The target is an ABC transporter ATP-binding protein from Staphylococcus: MNVAVNAKNVSLKLNNKYIVSNLSFEIPKGSITLIKGDNGIGKSVTLKLIAQLIRPTKGKIQTNGRIAYAPDKFPNNLKIKVHTFLETIQNLNNNYDHNWKYYSKSFNLSSFEKDKLNQISKGTLQKINIIQALLSNGEILIFDEPFNGLDKKTESNFIS

The starting design is an 88-residue minibinder: MKTLKERLKEVFKKYFGFDPDEEKFDPDPENNPTAQQFFVVVLLFFKENGKSLEELEKFLKEQGGDLYPAFKYYLKKNEEVVKRVLEQ

Here is the predicted structure of the unmutated complex.
């Protein structure tokens, strides 16, 4: 069985309160998984656990493959140009499928490349957030509400 | 008023939704590109504030806590890129 993520009885305690309790699931390799629910705090914590950004209080979670993560929030208080941000991510990665200009063109961001991150719209920031994850050479792509403020009908297909 | 550490902590909380001083973070830089995203944010923050490579390394050693081993790894592996970013 080719399993990308295996979680067994995972719980996470923050500020003396369990945010996630006894969560068990498997995610197969090559699949697209949509995590649905009423509240973002439990979803965001679950995604961070899958991304191995935080460790569970109880249980075990195994992730088999290189992880690329696009968080639900993106830095909008940096006075750094979009192209500088994307170039830096690209230059720190050894293997990537396409350079940052390919993705900038594909997402219609060419006119924003010289703008600073603190000066662009939330929708444009979400596109940049997706691109930085694609540039990270991940085998498992995790997007936390990547289309917030955009069309929610768009199917997520992260396999390249 | 606010120290560089306090400003960086605010960036981490806003960008990643956690406080690096309070999280048990066990980064494996070769298997977790999310740690690289943390590094990029710190690097660009230092660039924005006109800091040198020496100042960045000193800050990471003194204030990085559990994140310092991953940051040291990225500095070592990417020294030329880091120098170019800071010198621009």
């Amino acid at each position: 069985m080719n399993v990308a993520v295996n979680a067994k009885n995972v719980s996470l305690k923050l500020n003396n309160k369990y945010i996630v309790s006894n969560l068990s699931f498997e995610i197969p390799k090559g699949s697209i998984t949509l995590i649905k629910g009423d509240n973002g705090i439990g979803k965001s914590v679950t995604l961070k656990l899958i991304a191995q950004l935080i460790r569970p209080t109880k249980g075990k979670i195994q992730t088999n493959g290189r992880i690329a993560y696009a968080p639900d929030k993106f830095p909008n208080n940096l006075k750094i140009k979009v192209h500088t941000f994307l170039e830096t991510i690209q230059n720190l990665n050894n293997n990537y499928d396409h350079n940052w200009k390919y993705y900038s063109k594909s997402f219609n961001l060419s006119s924003f490349e010289k703008d600073k991150l603190n000066q662009i719209s939330k929708g444009t920031l979400q596109k940049i957030n997706i691109i930085q994850a694609l540039l990270s050479n991940g085998e498992i792509l995790i997007f936390d509400e990547p289309f917030n403020g955009l069309d929610k009908k768009t199917e997520s297909n992260f396999i390249s | 008023m606010k120290t560089l550490k306090e400003r960086l902590k605010e960036v981490f909380k806003k960008y990643f939704g956690f406080d690096p001083d309070e999280e048990k973070f066990d980064p494996d830089p070769e298997n977790n590109p999310t740690a690289q995203q943390f590094f990029v944010v710190v690097l660009l923050f230092f660039k924005e504030n006109g800091k040198s490579l020496e100042e960045l390394e000193k800050f990471l050693k003194e204030q990085g806590g559990d994140l310092y081993p991953a940051f040291k790894y990225y500095l070592k592996k990417n020294e030329e890129v880091v120098k170019r970013v800071l010198e621009q």

The site runs from a patch around target Leu14, Leu53 and Arg55, past Tyr69 and Pro75, to a largely hydrophobic surface formed by Ile80, Phe85, Thr88, Ile89 and Leu92. The binder meets it mainly through helix 2, flanked by helices 1 and 4 and the loop between helices 1 and 2. All structures and binding effects described here come from computation rather than experiment. Each design makes replacements in the incumbent, the best binder so far, and is compared with it.

Design 1 combines Asp26Pro and Gln36Glu. In the binder's loop, Asp26 forms a salt bridge with target Arg55, while Gln36 in helix 2 rests on target Leu92 and hydrogen-bonds to its backbone. Predicted binding is weaker, and the starting design remains the incumbent. The variant cannot be placed reliably, so its contacts are unknown. Glutamate cannot donate a hydrogen bond to a backbone carbonyl, and proline restricts the loop, so either could contribute.

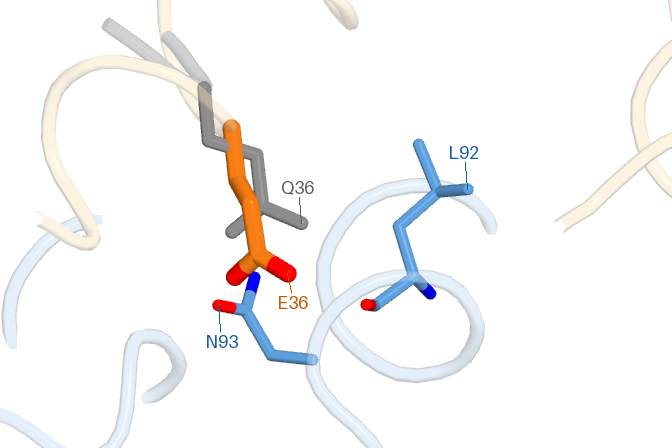
Gln36Glu near target Leu92 and Asn93, with the old side chain gray, the new one orange and target residues blue. Only one of the repeated predictions is pictured each time, with dashes for its possible hydrogen bonds; a bond that most other predictions lack is treated as absent in the text.

Design 2 carries Phe16Asp and Val40Trp. Phe16 in helix 1 grazes target Lys48, and Val40 in helix 2 sits against target Ile89. The pair is predicted to be very harmful and is dropped. No dependable bound arrangement emerges. Tryptophan may be too bulky for the space valine fills, and aspartate may disturb the packing of helix 1.

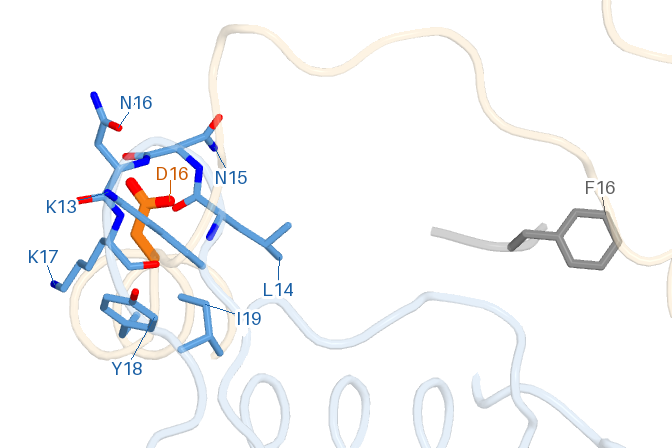
Phe16Asp, with the variant laid onto the earlier design's pose, beside target residues Lys13 to Ile19.

Design 3 introduces Tyr15Gln and Asp26Ser. Tyr15 in helix 1 lies against target Phe74 and Pro75, and Asp26 pairs with target Arg55. Predicted binding is essentially unchanged, so the incumbent stays. Gln15 retains contact with Pro75, while Ser26 meets target Gln52 through packing and a backbone hydrogen bond. Binder Gln36 loses its bond to target Leu92. The aromatic ring and the salt bridge both appear dispensable here, although the new contacts may offset their loss.

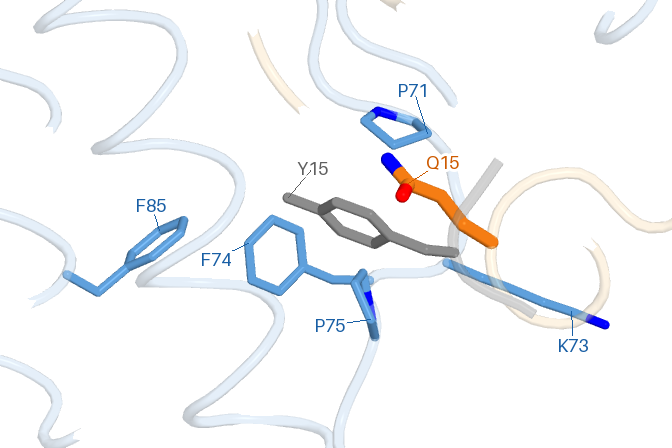
Tyr15Gln beside target Pro71, Phe74 and Pro75.

Design 4 pairs Asp26His, again at the salt bridge to target Arg55, with Leu44Met in helix 2, where leucine touches target Ile80, Phe85 and Thr88. The modelled interface improves, and this design becomes the incumbent. His26 lies against Arg55, hydrogen-bonds to it and makes a backbone bond with target Leu53. Met44 keeps the leucine's partners and also reaches target Thr84. A longer, flexible side chain plausibly fits this surface better, but the two replacements cannot be credited separately.

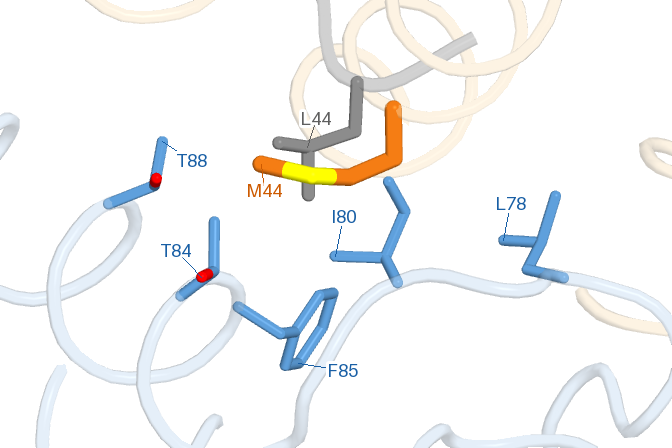
Leu44Met among target Leu78, Ile80, Thr84, Phe85 and Thr88.

Design 5 makes the replacements Phe16Met and Thr34Pro. Phe16 has only marginal contact with target Lys48. Thr34, near the start of helix 2, touches target Leu53 and Tyr69 and hydrogen-bonds to the backbone of target Ile67. Predicted binding is much stronger, and both replacements pass into the new incumbent. Met16 settles against target Lys48 and Leu53, and Pro34 nestles among target Ala51, Leu53, Ile67 and Tyr69. In the binder's loop, Phe18 and Glu22 gain contact with target Leu14 and Glu22 bonds to the backbone of target Asn15, although His26 loses its hydrogen bond to target Arg55. Fuller burial of Leu53 is a likely reason for the joint gain, and proline may also steady the first turn of the helix.

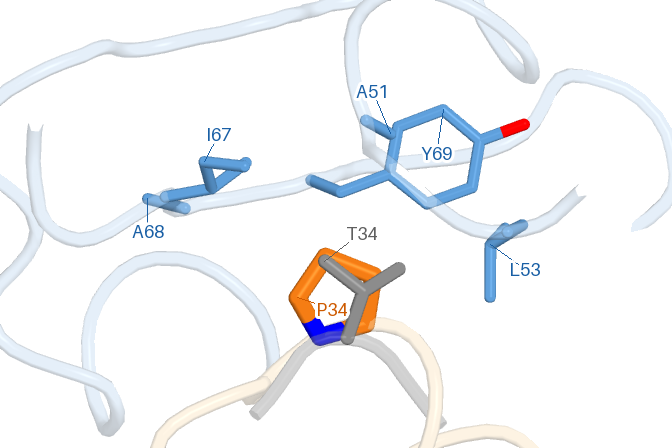
Thr34Pro beside target Ala51, Leu53, Ile67 and Tyr69.

Design 6 alters the loop with Glu22Asp and Lys24Trp. Glu22 contacts target Leu14 and Asn15. Lys24 lies along target Leu12 and Ile54 and hydrogen-bonds to target Thr57 and, backbone to backbone, Arg55. The pair is expected to hurt and is not kept. Asp22 has no persistent partner, and Trp24 touches Leu14 and Ile54 without the lysine's hydrogen bonds. Aspartate is probably too short to reach, and the indole's packing seems not to make up for the lost polar contacts.

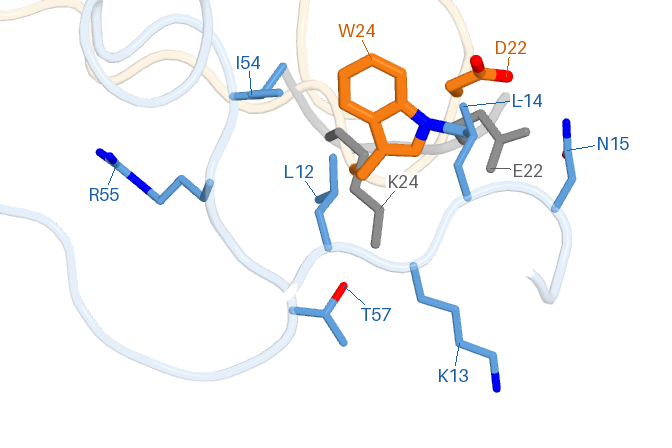
Lys24Trp and Glu22Asp near target Leu12, Leu14, Asn15, Ile54 and Thr57.

Design 7 contains Met16Asp and Phe18Leu. Met16 rests on target Lys48 and Leu53, and Phe18 on target Leu14 and Ile54. The modelled interface deteriorates sharply, leaving the incumbent in place. Asp16 sits close to target Asp144, Leu18 shifts onto Lys48 and Leu53, and binder Glu22 loses its contacts. Repulsion between the aspartates and displacement of the loop are both plausible causes.

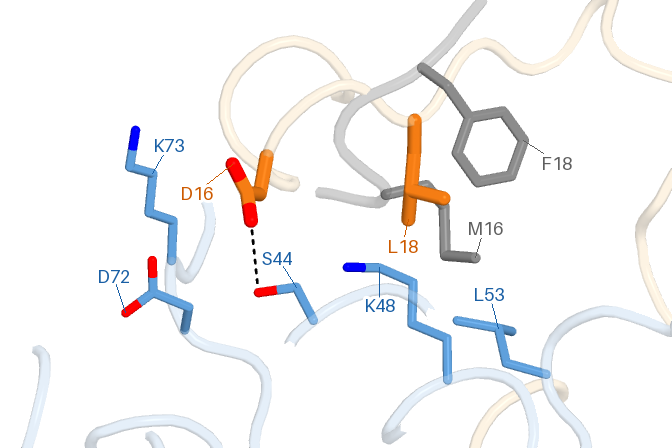
Met16Asp and Phe18Leu, with the old binder laid onto the new pose, near target Ser44, Lys48 and Leu53.

Design 8 combines Val40His with Val81Gly. Val40 now touches target Phe85, Thr88 and Ile89, and Val81 in helix 4 touches target Asn91 and Leu92. By the model, this design is far less likely to bind, and it is set aside. His40 contacts Thr88 and Leu92 but leaves Phe85 and Ile89, while Gly81 makes no lasting contact. A polar ring probably suits this hydrophobic surface poorly, and glycine removes packing and may loosen its helix.

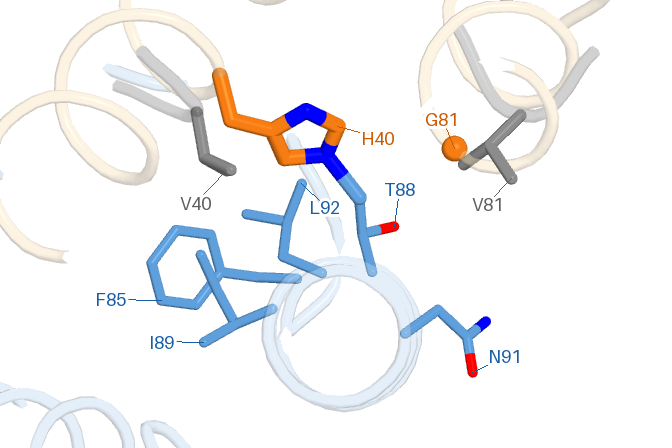
Val40His and Val81Gly facing target Phe85, Thr88, Ile89, Asn91 and Leu92.

Design 9 places Lys47Phe and Glu48Asn in helix 2. Lys47 leans on target Ile80, while Glu48 lies against target Leu78 and Lys79 and hydrogen-bonds to the latter's backbone. Predicted binding is much weaker, and neither is retained. Phe47 finds no stable partner, and Asn48 touches only Lys79, without the bond. Binder Gln36 also parts from target Leu92. The reach of the original side chains may be what engages this target loop.

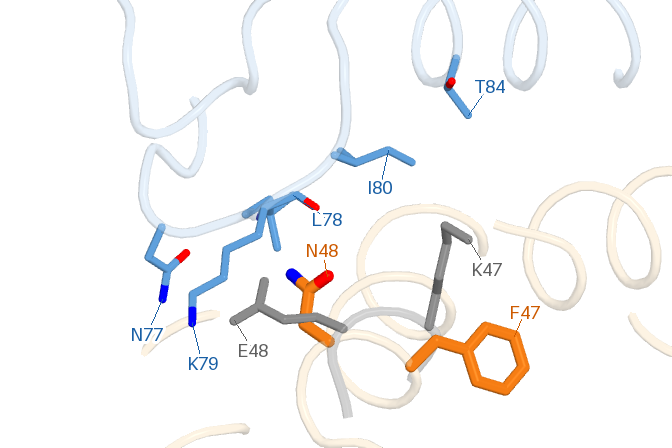
Glu48Asn and Lys47Phe beside target Leu78, Lys79 and Ile80.

Design 10 carries Glu22Phe and Ala35Val. Glu22 joins the loop to target Leu14 and Asn15, whereas Ala35 in helix 2 only brushes target Leu53. Together they are expected to hurt considerably, so the incumbent stands. Phe22 makes no sustained contact, and Val35 still only brushes Leu53. Binder Lys24 loses target Leu12 and Thr57, suggesting that the added hydrophobic bulk comes at the cost of the loop's anchoring.

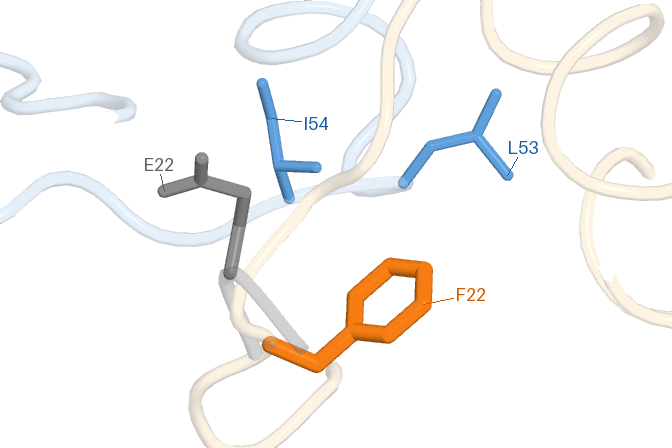
Glu22Phe, with the old binder laid onto the new pose, near target Leu53 and Ile54.

Design 11 introduces Asn32Tyr and Gln37His. Asn32, just before helix 2, hydrogen-bonds to the backbone of target Gln52. Gln37, within the helix, bonds to target Gln132 and the backbone of target Tyr69. The modelled interface deteriorates markedly, and the design is discarded. Tyr32 bonds to the backbones of target Gln52 and Leu53. His37 keeps Gln132 and touches target Pro71 and Phe74, but gives up Tyr69. Binder Phe18 and Glu22 also leave target Leu14, and these losses may outweigh the local gains.

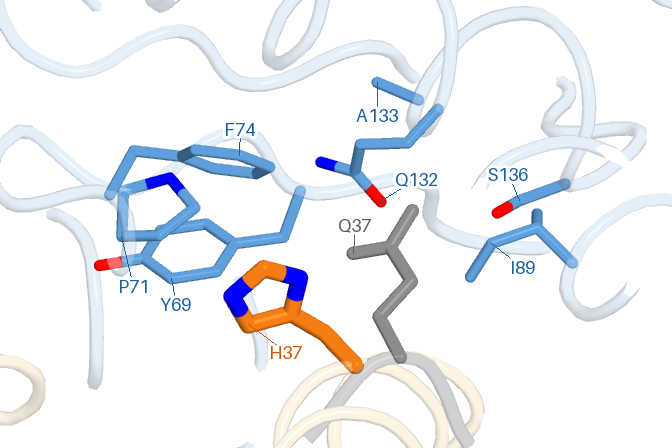
Gln37His among target Tyr69, Pro71, Phe74 and Gln132.

Design 12 pairs Phe18Met with Pro33Gln. Phe18 covers target Leu14 and Ile54, and Pro33, at the head of helix 2, meets target Arg66 and Ser136. The combination is predicted to be strongly harmful and is not carried forward. Met18 trades Leu14 for target Lys48, and Gln33 keeps Ser136 and forms a backbone bond with target Ile67. Binder Lys14 loses its hydrogen bond to target Asn76. Exchanging two rings for flexible chains may leave the binder less well organized.

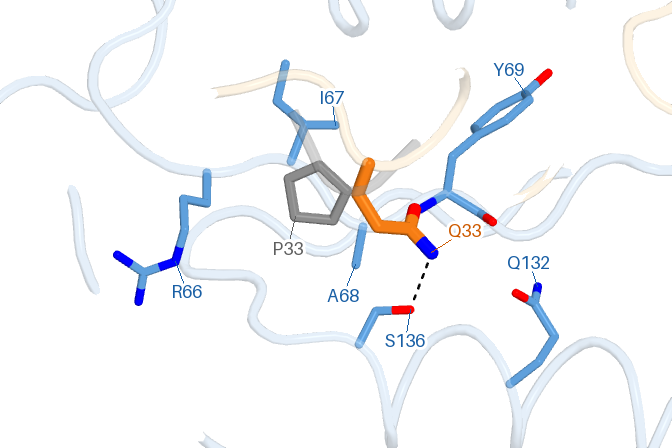
Pro33Gln near target Arg66, Ile67 and Ser136.

Design 13 contains Phe18Trp, at the same contact with target Leu14 and Ile54, and Phe39Lys in helix 2, where phenylalanine rests on target Leu92. Binding is much less likely, by the model, and the incumbent is unchanged. The variant's placement is too uncertain for contacts to explain this. Tryptophan could crowd the loop, and lysine would put a charge beside a hydrophobic residue.

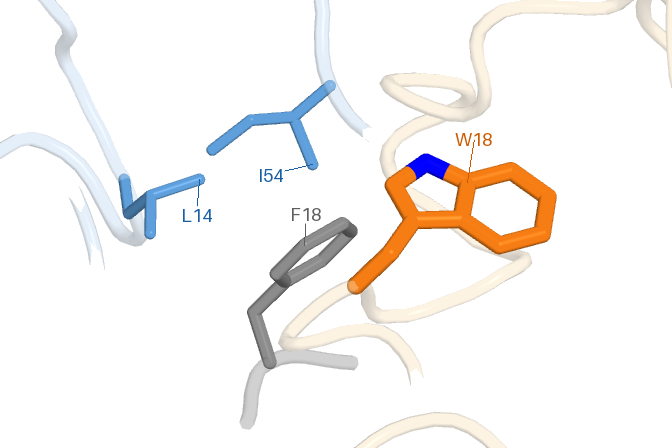
Phe18Trp beside target Leu14 and Ile54.

Design 14 makes the replacements Tyr15Phe and Pro33Glu. In the incumbent, Tyr15 touches target Pro71 and Pro75, and Pro33 touches target Arg66 and Ser136. Predicted binding is far weaker, so both are dropped. Phe15 keeps its partners and adds target Phe74, while Glu33 retains only Arg66, and the binder's loop loses contacts with target Leu14 and Asn15. Since position 15 accepts glutamine in design 3, loss of the proline is the likelier cause, though no design isolates it.

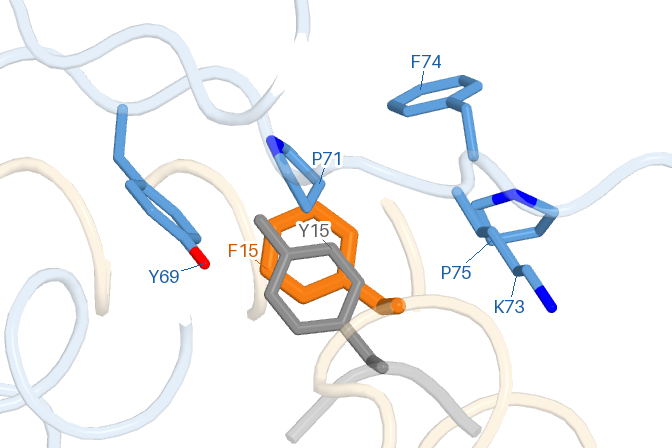
Tyr15Phe near target Pro71, Phe74 and Pro75.

Design 15 alters helix 4 with Arg84Gln and Val85Gln. Arg84 skims target Asn91, and Val85 sits on target Thr88. The pair is expected to hurt substantially and is not adopted. Gln84 has no regular contact, while Gln85 stays on Thr88 and adds a hydrogen bond to it. The contacts do not account for this outcome.

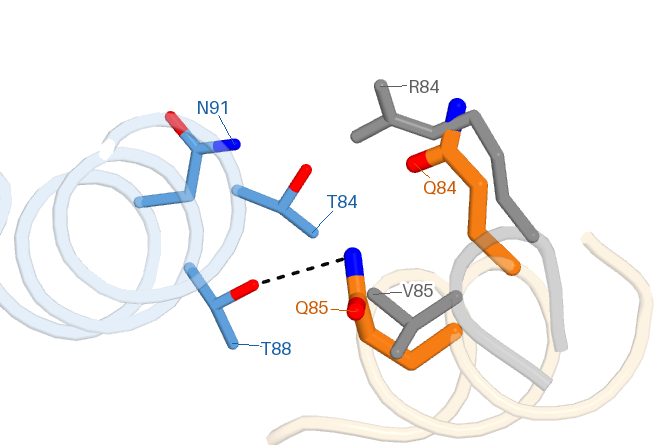
Val85Gln and Arg84Gln facing target Thr84, Thr88 and Asn91.

Design 16 combines Ala35Arg and Val81Gln. Ala35 lies at the fringe of target Leu53, and Val81 against target Asn91 and Leu92. The modelled interface deteriorates greatly, and the incumbent holds. Arg35 only grazes target Gln52 and Leu53, and Gln81 keeps the valine's partners. Farther away, binder Tyr15, Met16 and Glu22 lose packing with target Pro75, Lys48 and Leu14, respectively, so the larger side chains may shift the binder as a whole.

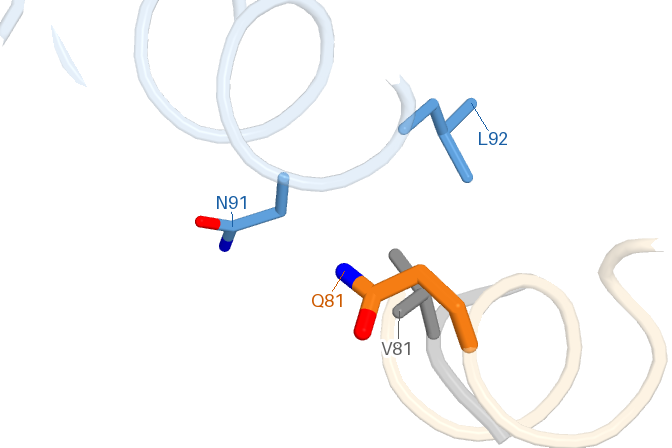
Val81Gln beside target Asn91 and Leu92.

Design 17 carries Lys24Glu and Phe45Val. Lys24 engages target Leu12, Ile54, Arg55 and Thr57, while Phe45 in helix 2 just reaches target Leu78. The replacements are predicted to be very harmful and are not kept. Val45 has similarly slight contact with Leu78, but Glu24 is left with only a glancing touch on Arg55, and binder Phe18 and Glu22 come away from target Leu14. Release of the loop is a likely cause, although valine could also destabilize helix 2.

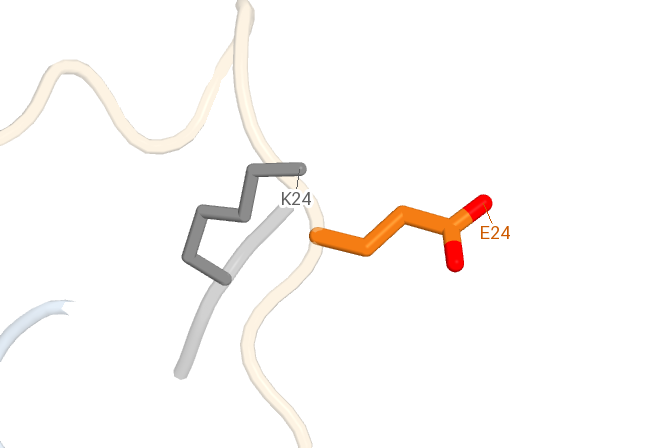
Lys24Glu, with the old binder laid onto the new pose and no target residue close enough to be drawn.

The best design overall is design 5, which carries Phe16Met, Asp26His, Thr34Pro and Leu44Met. Its interface is modelled with confidence, and its predicted binding is much stronger than that of the starting design. Its sequence is: MKTLKERLKEVFKKYMGFDPDEEKFHPDPENNPPAQQFFVVVLMFFKENGKSLEELEKFLKEQGGDLYPAFKYYLKKNEEVVKRVLEQ

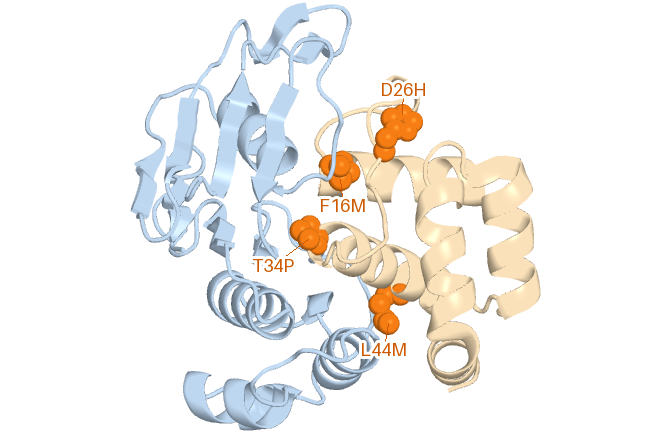
The final complex, with the target pale blue, the binder pale orange and side chains that differ from the start as orange spheres.

Against this target, the predictions favor close nonpolar packing on two patches. Binder Met16 and Pro34 cover the area around target Leu53, while binder Phe39, Val40, Met44, Val81 and Val85 cover the surface from target Ile80 to Leu92. They also favor polar side chains able to reach the target's backbone, as binder Asn32, Gln36, Gln37 and Glu48 do. In the binder's loop, the preferred residues are Phe18 and the long Glu22 and Lys24, which together hold target Leu12, Leu14, Asn15, Ile54 and Thr57. Proline is preferred at binder position 33, whereas positions 15 and 26 seem more permissive, and a salt bridge to target Arg55 appears unnecessary.

Because the replacements come in pairs, each individual preference is an inference. With that caveat, the predictions argue against acidic residues at binder positions 16 and 24, bulky or polar residues in place of the interface valines, shorter side chains at 22 and 48, and local contacts gained at the expense of the loop's hold on target Leu14.